Target, a PIN domain-containing protein from Verrucomicrobiota: MRLLDSNVVIYATQPSNAWLRGDMLSQPFAISQATRVEVLGWHRITPEDLRDLETFLEAGILLSITDAIADRAMRLRQEKKMSLGDAFIAATALEFDCELVTRNTDDYKHIAGLRLLNPFDQMPAALS

Starting design, a 90-residue minibinder: SENRRGFKAALKLLLEFGKTEEEAAKYLVRKLKQRMKLAARAYGIEVKGDPFDLSEEDLAKLPPKLRREYFRDKKDVAYYEKKAEKLKKQ

Backbone model:
Amino acid sequence: MRLLDSNVVIYATQPSNAWLRGDMLSQPFAISQATRVEVLGWHRITPEDLRDLETFLEAGILLSITDAIADRAMRLRQEKKMSLGDAFIAATALEFDCELVTRNTDDYKHIAGLRLLNPFDQMPAALS
Amino acid sequence: SENRRGFKAALKLLLEFGKTEEEAAKYLVRKLKQRMKLAARAYGIEVKGDPFDLSEEDLAKLPPKLRREYFRDKKDVAYYEKKAEKLKKQ
Repeated sequence: MRLLDSNVVIYATQPSNAWLRGDMLSQPFAISQATRVEVLGWHRITPEDLRDLETFLEAGILLSITDAIADRAMRLRQEKKMSLGDAFIAATALEFDCELVTRNTDDYKHIAGLRLLNPFDQMPAALS
Repeated sequence: SENRRGFKAALKLLLEFGKTEEEAAKYLVRKLKQRMKLAARAYGIEVKGDPFDLSEEDLAKLPPKLRREYFRDKKDVAYYEKKAEKLKKQ
């Protein structure tokens, strides 16, 4: 199962990235509750963006932040500097054995056992 | 309900991206089953088959809110499984 990071969710709702949105909809994807807060909780979010993001997220599976995920996120942040959001996303992917979909694989490559996919490595040549 | 509203939006999106009505119904069944399997794991339940066929012992491990969601989602899965089967025979 694929877990989408916050930036991939935002990219997937952009009109120019219909190819990404279609790829993410090939099977049910997952998101962390931390991602939902980051993408829907932006103080300058427009009503149009909110509607588009909510509609896209409805096709996915929302994963709650459990005590086990919080404990793992704490340990990840002790090992190397990470934002709170990135730590929760990585911890969620490890706890649920997800492949983390991110454009910024370098932010996560130090984490043992975490599978990473950059969907932009497979972008159709006509759109690159 | 909120489930019904969310399912309508997700169906519209899936159809917009080239899925048939049968494929969209199967997508929603898979989504609900995966969600329950993952939710049950947090309470020590490792589902190997149908996540909506839990024993009474395993159901008792779920908190009341998740147990209510289990029965609601089981009903929705049955609905979309029947819908997908009906569409396949057309």

The site combined nonpolar side chains with exposed backbone. The binder's first helix lay across target Leu25, Thr55 and Phe56, while its second ran from target Pro28 past Ile61 to a hydrophobic patch of Met1, Leu63 and Phe96. All structures and binding changes here were predicted computationally, not observed experimentally.

The first design swapped binder Leu14 to Tyr, Tyr27 to Leu and Arg30 to Lys. Leu14 had contacted target Leu25, while Tyr27 and Arg30 had hydrogen-bonded to the target's Ala59 backbone and Gln27, respectively. With these swaps, predicted affinity fell, and the start remained the running best. Both hydrogen bonds disappeared, probably outweighing a new salt bridge from binder Arg5 to target Glu58.

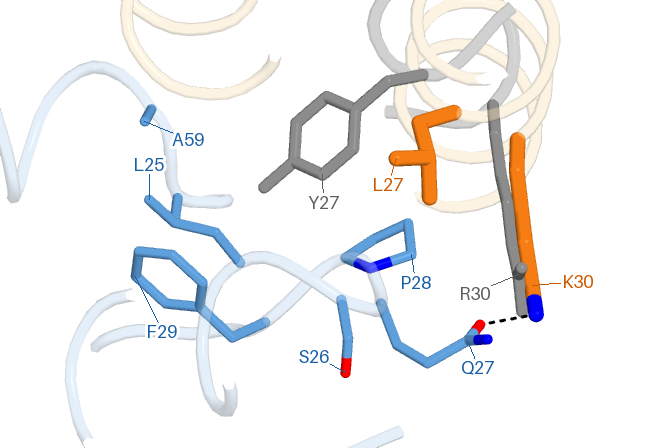
Tyr27 to Leu and Arg30 to Lys near target Gln27, Pro28 and Ala59, with old side chains gray, new ones orange and target residues blue. Only one of the repeated predictions is pictured each time, with dashes for its possible hydrogen bonds; the text follows the consensus of the predictions, so the two can differ.

Next came Lys19 to Trp, in a loop skimming target Leu25 and Ser26, and Leu38 to Phe, on the hydrophobic patch. In modelled binding, this variant was severely impaired. Both rings contacted those same surfaces, but binder Phe17 lost target Ala18 and Gly22, suggesting that the combined bulk shifted the fit.

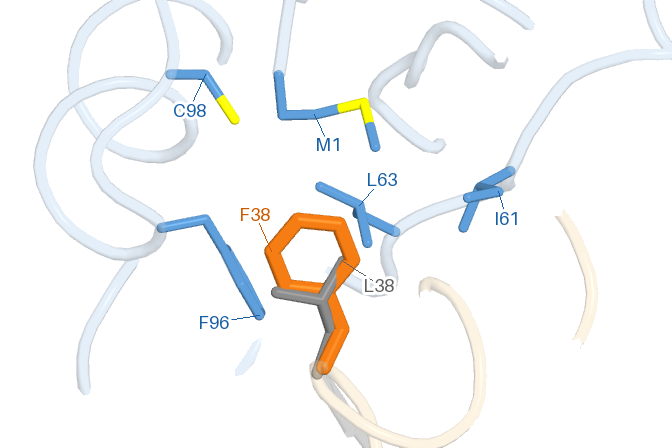
Leu38 to Phe beside target Met1, Leu63 and Phe96.

The third design combined Leu38 to Ile, Arg41 to Ser and Ala42 to His. Beyond Leu38 on its patch, Arg41 had grazed target Glu95 and Phe96, and Ala42 target Thr66. Once these swaps were made, the predicted interaction was roughly preserved, and they were not kept. Ile38 retained the patch contacts, as suits a similar aliphatic residue, while Ser41 and His42 contributed little contact.

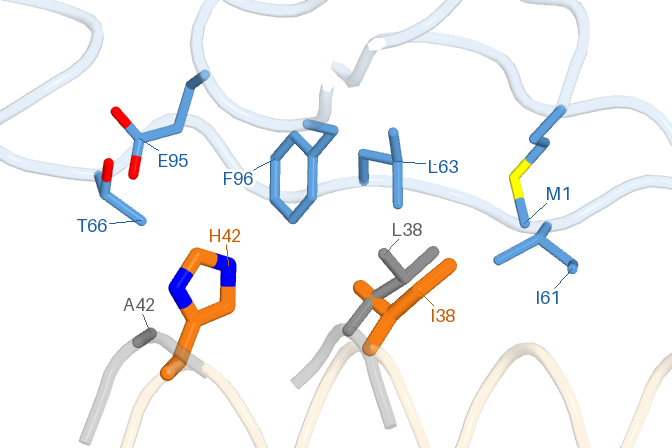
Leu38 to Ile and Ala42 to His near target Leu63, Thr66 and Phe96.

Gly6 to Arg, Leu15 to Lys and Lys19 to Phe followed. Gly6 had brushed target Glu58, Lys19 had skimmed target Leu25 and Ser26, and Leu15 had lacked a stable partner. The swaps left the computed hold tighter, making this the running best. Phe19 rested on target Leu25, and binder Phe17 gained target Thr55 and Phe56, although some other contacts lapsed. Neither Arg6 nor Lys15 engaged the target consistently, and no single swap could be credited.

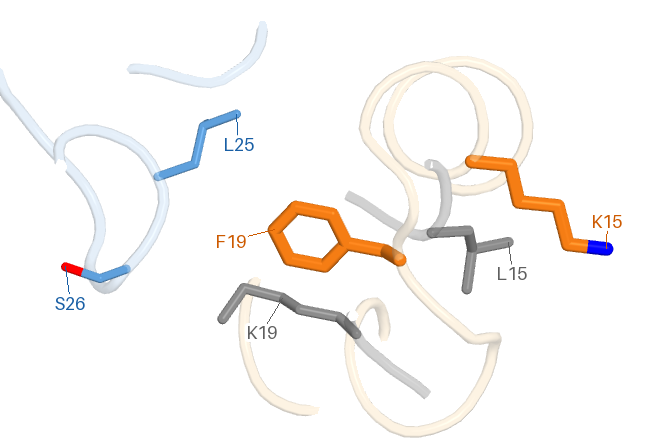
Lys19 to Phe and Leu15 to Lys, with target Leu25 and Ser26.

The fifth design swapped Tyr27 to His, Arg30 to Leu and Gln34 to Leu, replacing three residues that met target Pro28. After these swaps, the binder was expected to bind far more loosely. It could not be placed reliably, so no new contacts explained the result, though losing tyrosine's ring and backbone hydrogen bond was a plausible cause.

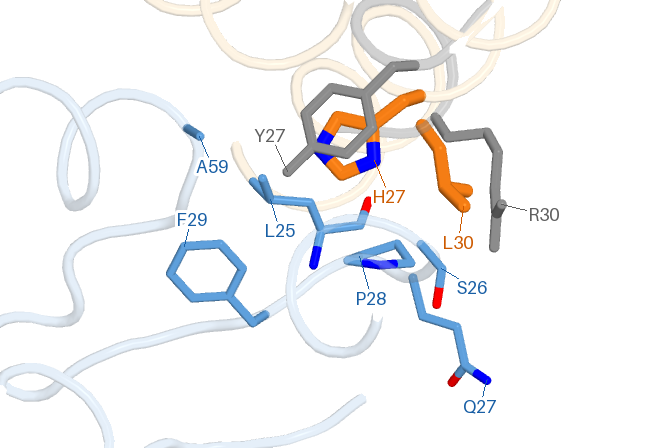
Tyr27 to His and Arg30 to Leu, with target Gln27, Pro28 and Ala59.

Leu38 to Ala alone shortened the side chain lying against target Met1, Leu63 and Phe96. With this swap, predicted affinity fell sharply. Ala38 reached only Phe96, suggesting that a methyl group was too small to cover the patch.

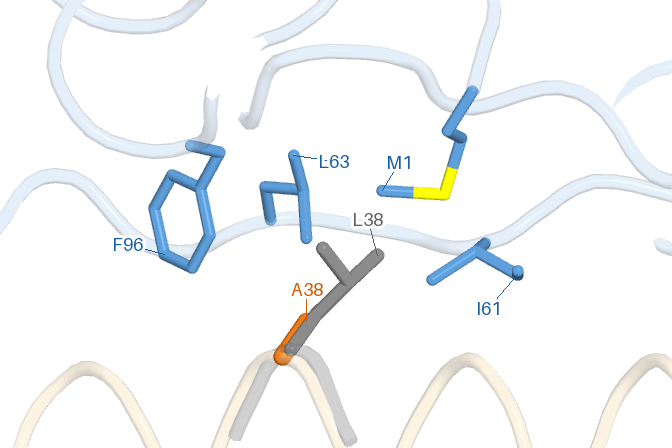
Leu38 to Ala facing target Met1, Leu63 and Phe96.

Arg41 to Lys replaced a residue that now hydrogen-bonded to the backbone of target Glu95. In computed binding, the variant was essentially unchanged, and it was not adopted. Lys41 only brushed Glu95, so that bond apparently added little.

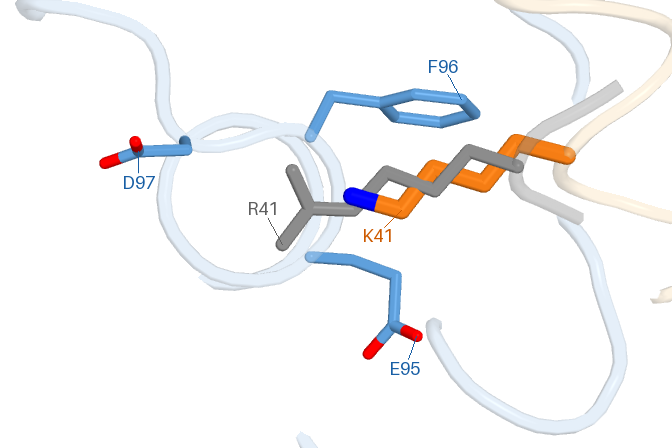
Arg41 to Lys near target Glu95, Phe96 and Asp97.

The eighth design carried Gln34 to Met, Arg35 to Thr and Leu38 to Tyr. Gln34 had touched target Met1 and Pro28, Arg35 target Ile61, and Leu38 the patch. Once they were swapped, the modelled interaction stayed about level with the running best, which was retained. Met34 picked up target Ile61 as Thr35 largely released it, a possible compensation. Tyr38 kept target Met1 and Phe96, so a ring could apparently fit in this setting.

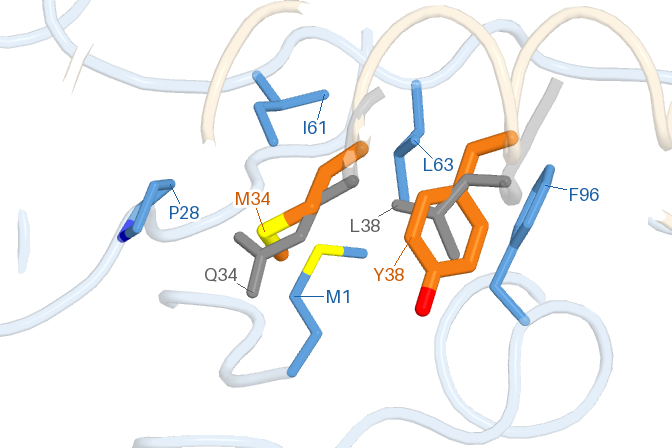
Leu38 to Tyr and Gln34 to Met beside target Met1, Ile61 and Phe96.

Leu13 to Phe was then paired with Tyr27 to Met. Leu13 had contacted target Thr55, Glu58 and Ala59, while Tyr27 had covered target Leu25, Gln27 and Pro28. The pair left the predicted hold much looser than that of the running best. No dependable binding geometry emerged; methionine's lack of tyrosine's hydrogen-bonding hydroxyl may have contributed.

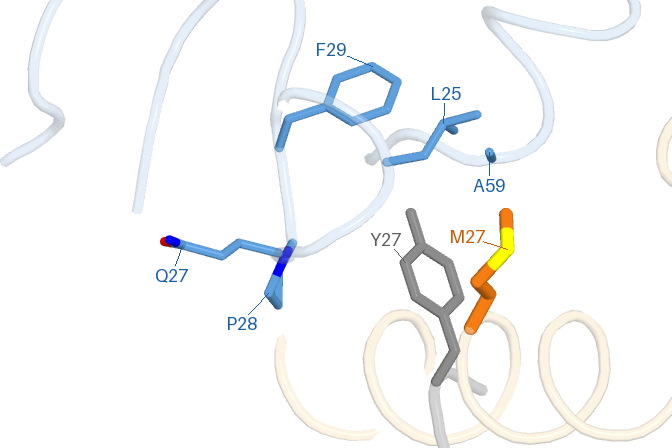
Tyr27 to Met, with target Leu25, Pro28 and Ala59.

The tenth design made Arg30 to Phe, Lys31 to Glu and Leu38 to Arg. Arg30 had leaned on target Pro28, Lys31 had hydrogen-bonded to the target backbone at Glu58 and Gly60, and Leu38 had covered the patch. Afterward, binding was expected to be far weaker, and the binder's placement was uncertain. Glutamate cannot donate lysine's hydrogen bonds, and arginine brings charge to a nonpolar surface, so either could have been responsible.

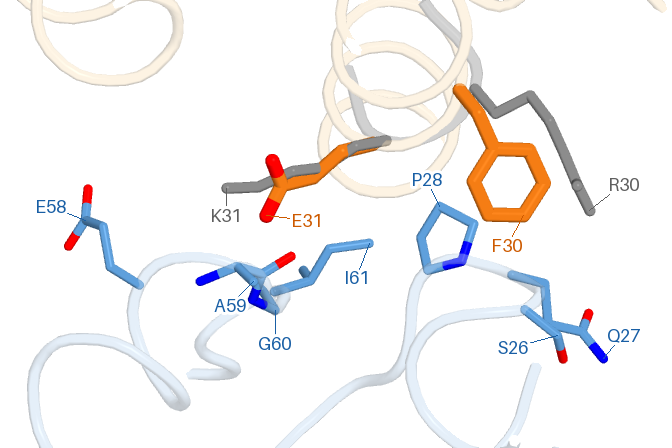
Lys31 to Glu and Arg30 to Phe, overlaid on the earlier pose near target Pro28, Glu58 and Gly60.

Gln34 to Gly removed a side chain resting against target Met1 and Pro28. With this swap, predicted affinity rose, giving a new running best. Gly34 made only faint contact with target Met1 and Ile61, but binder Arg41 settled against target Phe96. Removing bulk may have let the helix seat differently, although the larger methionine had been tolerated alongside other swaps.

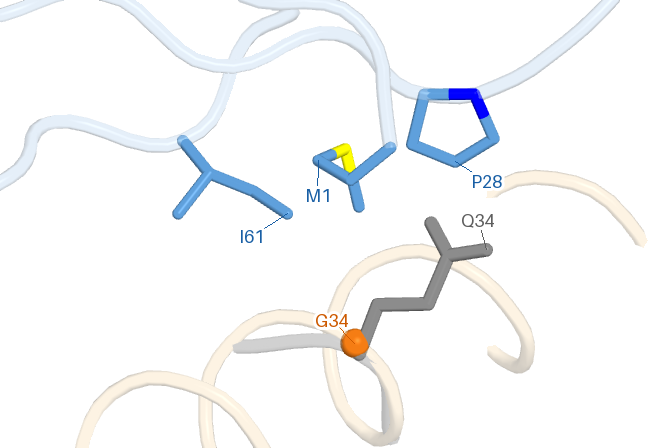
Gln34 to Gly beside target Met1, Pro28 and Ile61.

Arg6 to Gly and Phe19 to Lys restored two starting residues. Arg6 had lacked a regular partner, whereas Phe19 had contacted target Leu25. In modelled binding, the variant was improved, and it became the running best. Lys19 made no lasting contact, but Gly6 grazed target Glu58, which binder Arg5 and Ala9 now also touched. Glycine perhaps let this end of the helix approach, though the contacts did not explain why both the earlier swaps and their partial reversal were favored.

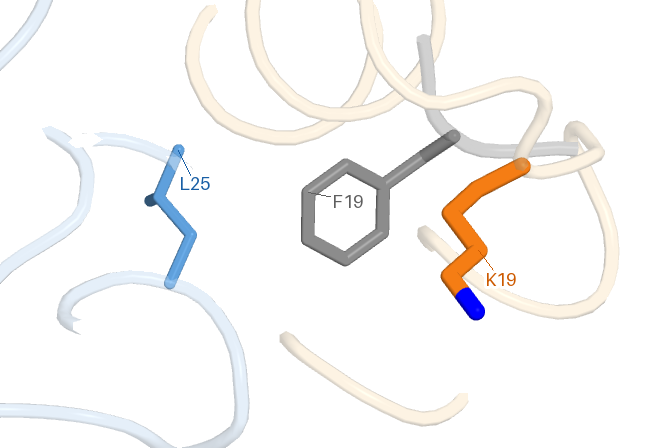
Phe19 to Lys near target Leu25.

The next design swapped Leu13 to Gly and Arg41 to Glu. Leu13 had by now nestled among target Leu25, Thr55 and Phe56, and Arg41 against target Phe96. Once these swaps were made, the predicted interaction was badly undermined. The binder took a different position, with Gly13 just reaching target Phe96 and Glu41 disengaged. Losing a hydrophobic anchor, or placing an acid near target Glu95 and Asp97, could have driven the move.

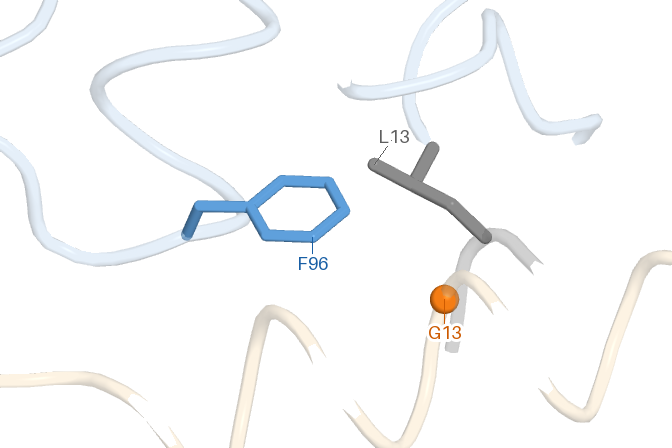
Leu13 to Gly near target Phe96, with the earlier binder overlaid on the variant's pose.

Arg5 to Ser, Arg30 to Leu and Arg41 to Ile replaced the respective partners of target Glu58, Pro28 and Phe96. Together they left the computed hold far looser. Leu30 still met Pro28, but Ser5 lost the salt bridge to Glu58 and Ile41 scarcely reached Phe96. Reduced positive charge near the target's acidic residues was a likely factor.

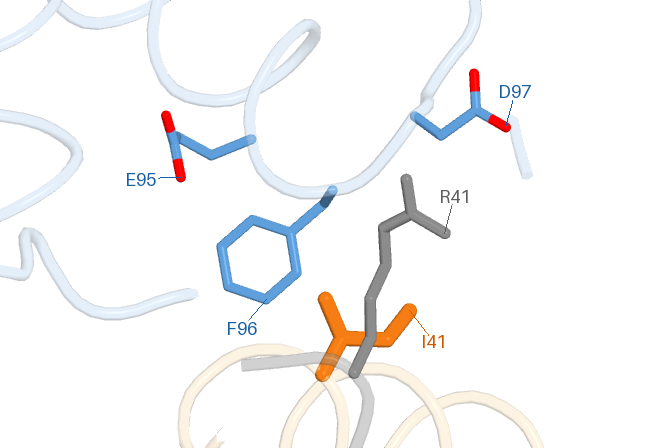
Arg41 to Ile beside target Glu95, Phe96 and Asp97.

The fifteenth design combined Phe17 to Gln, Arg41 to Lys and Tyr43 to Glu. Phe17 had lain across target Ala18, Arg21 and Gly22, Arg41 had met target Phe96, and Tyr43 had no settled partner. After these swaps, much looser binding was expected. The binder repositioned, with Gln17 hydrogen-bonding to target Ser64 and neither Lys41 nor Glu43 engaged. A polar amide probably could not replace the ring on the target helix.

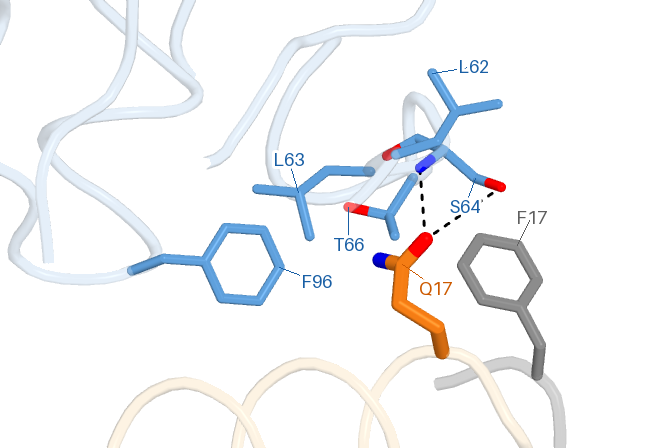
Phe17 to Gln near target Leu63 and Ser64, with the earlier binder overlaid on the variant's pose.

Leu13 to Phe, Leu14 to Met and Arg35 to Phe came next. Leu13 had contacted target Leu25, Thr55 and Phe56, Leu14 had grazed Leu25, and Arg35 had met target Ile61. With these swaps, predicted affinity fell. Phe13 added target Arg21 and Ala59, and Phe35 added target Leu63, but binder Leu38 lost target Ile61 and Leu63. The rings may have gained their contacts at the expense of the existing fit.

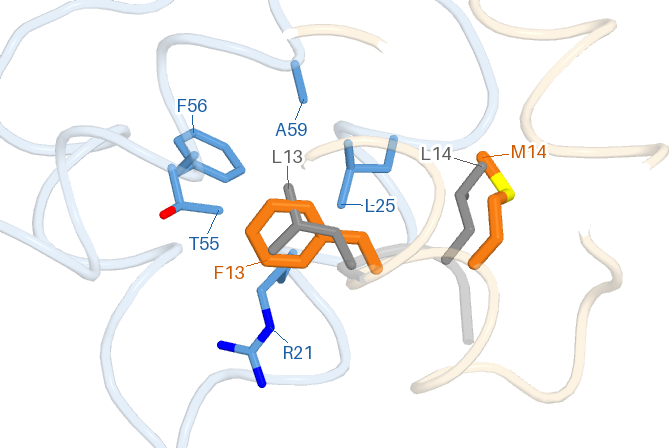
Leu13 to Phe and Leu14 to Met near target Arg21, Leu25 and Phe56.

Phe17 to Gln and Arg41 to Lys were then tried with Tyr43 intact, again replacing the ring over target Gly22 and the partner of target Phe96. In computed binding, this variant was severely impaired, and it found no well-defined placement. Because Lys41 alone had been neutral, albeit in an earlier background, the loss of Phe17 was the likelier cause.

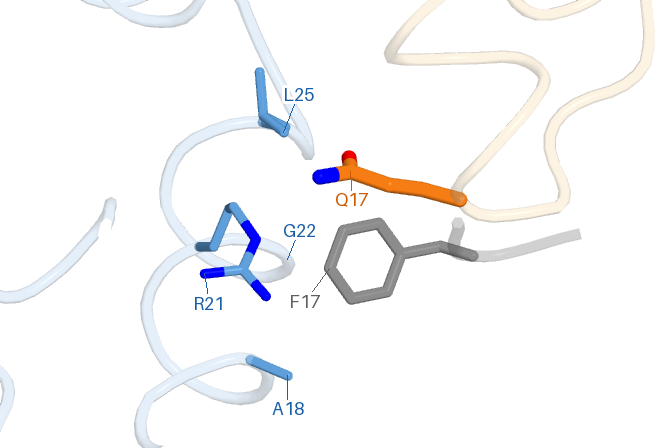
Phe17 to Gln, overlaid on the earlier pose near target Ala18, Arg21 and Gly22.

Leu14 to Phe enlarged a residue in slight contact with target Leu25. Once this swap was made, the predicted interaction was approximately preserved, and the running best stood. Phe14 met Leu25 more fully, suggesting that this position had spare room but offered little reward for filling it.

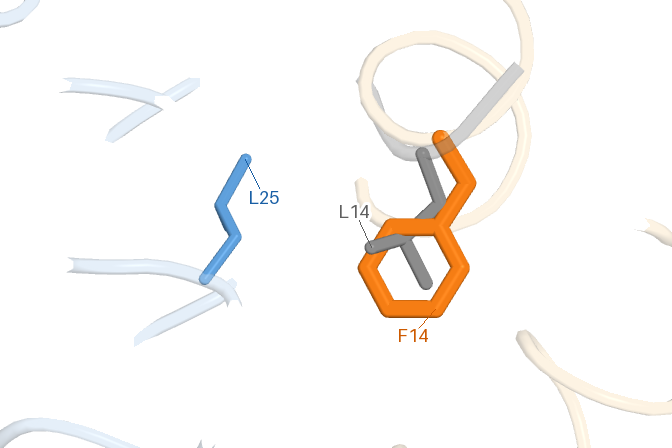
Leu14 to Phe beside target Leu25.

The best design overall was the twelfth: SENRRGFKAALKLLKEFGKTEEEAAKYLVRKLKGRMKLAARAYGIEVKGDPFDLSEEDLAKLPPKLRREYFRDKKDVAYYEKKAEKLKKQ

It was predicted to bind far better than the start, with a confidently modelled interface, yet differed only by Leu15 to Lys and Gln34 to Gly. Only the latter had been tested alone.

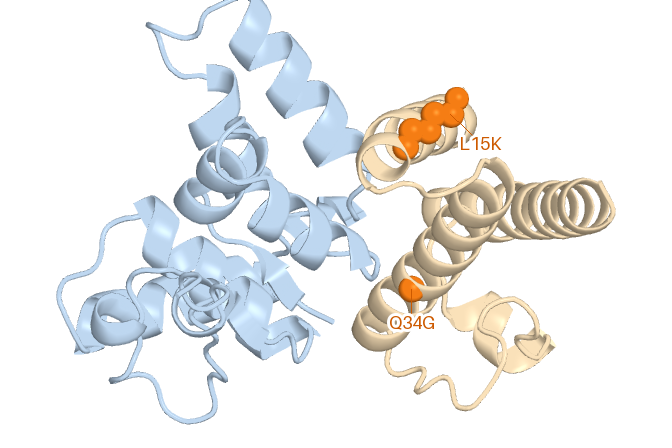
The final complex, with the target pale blue, the binder pale orange and side chains that differ from the start as orange spheres.

Overall, the predictions favored a binder with three nonpolar anchors: Leu13 against target Leu25, Thr55 and Phe56, the Phe17 ring over target Ala18 and Gly22, and a substantial side chain such as Leu38 on target Met1, Leu63 and Phe96. Between these, they favored hydrogen-bond donors, binder Tyr27 and Lys31, facing the target backbone from Glu58 to Gly60, and glycine over glutamine at binder position 34. At the rim, binder Arg5 and Glu16 formed salt bridges with target Glu58 and Arg21, respectively. The predictions disfavored trimming Leu38 to alanine and, on the less direct evidence of combined swaps, shrinking or enlarging Leu13, making Phe17 polar, replacing Tyr27 or Lys31, or removing the binder's arginines at positions 5, 30 and 41 together.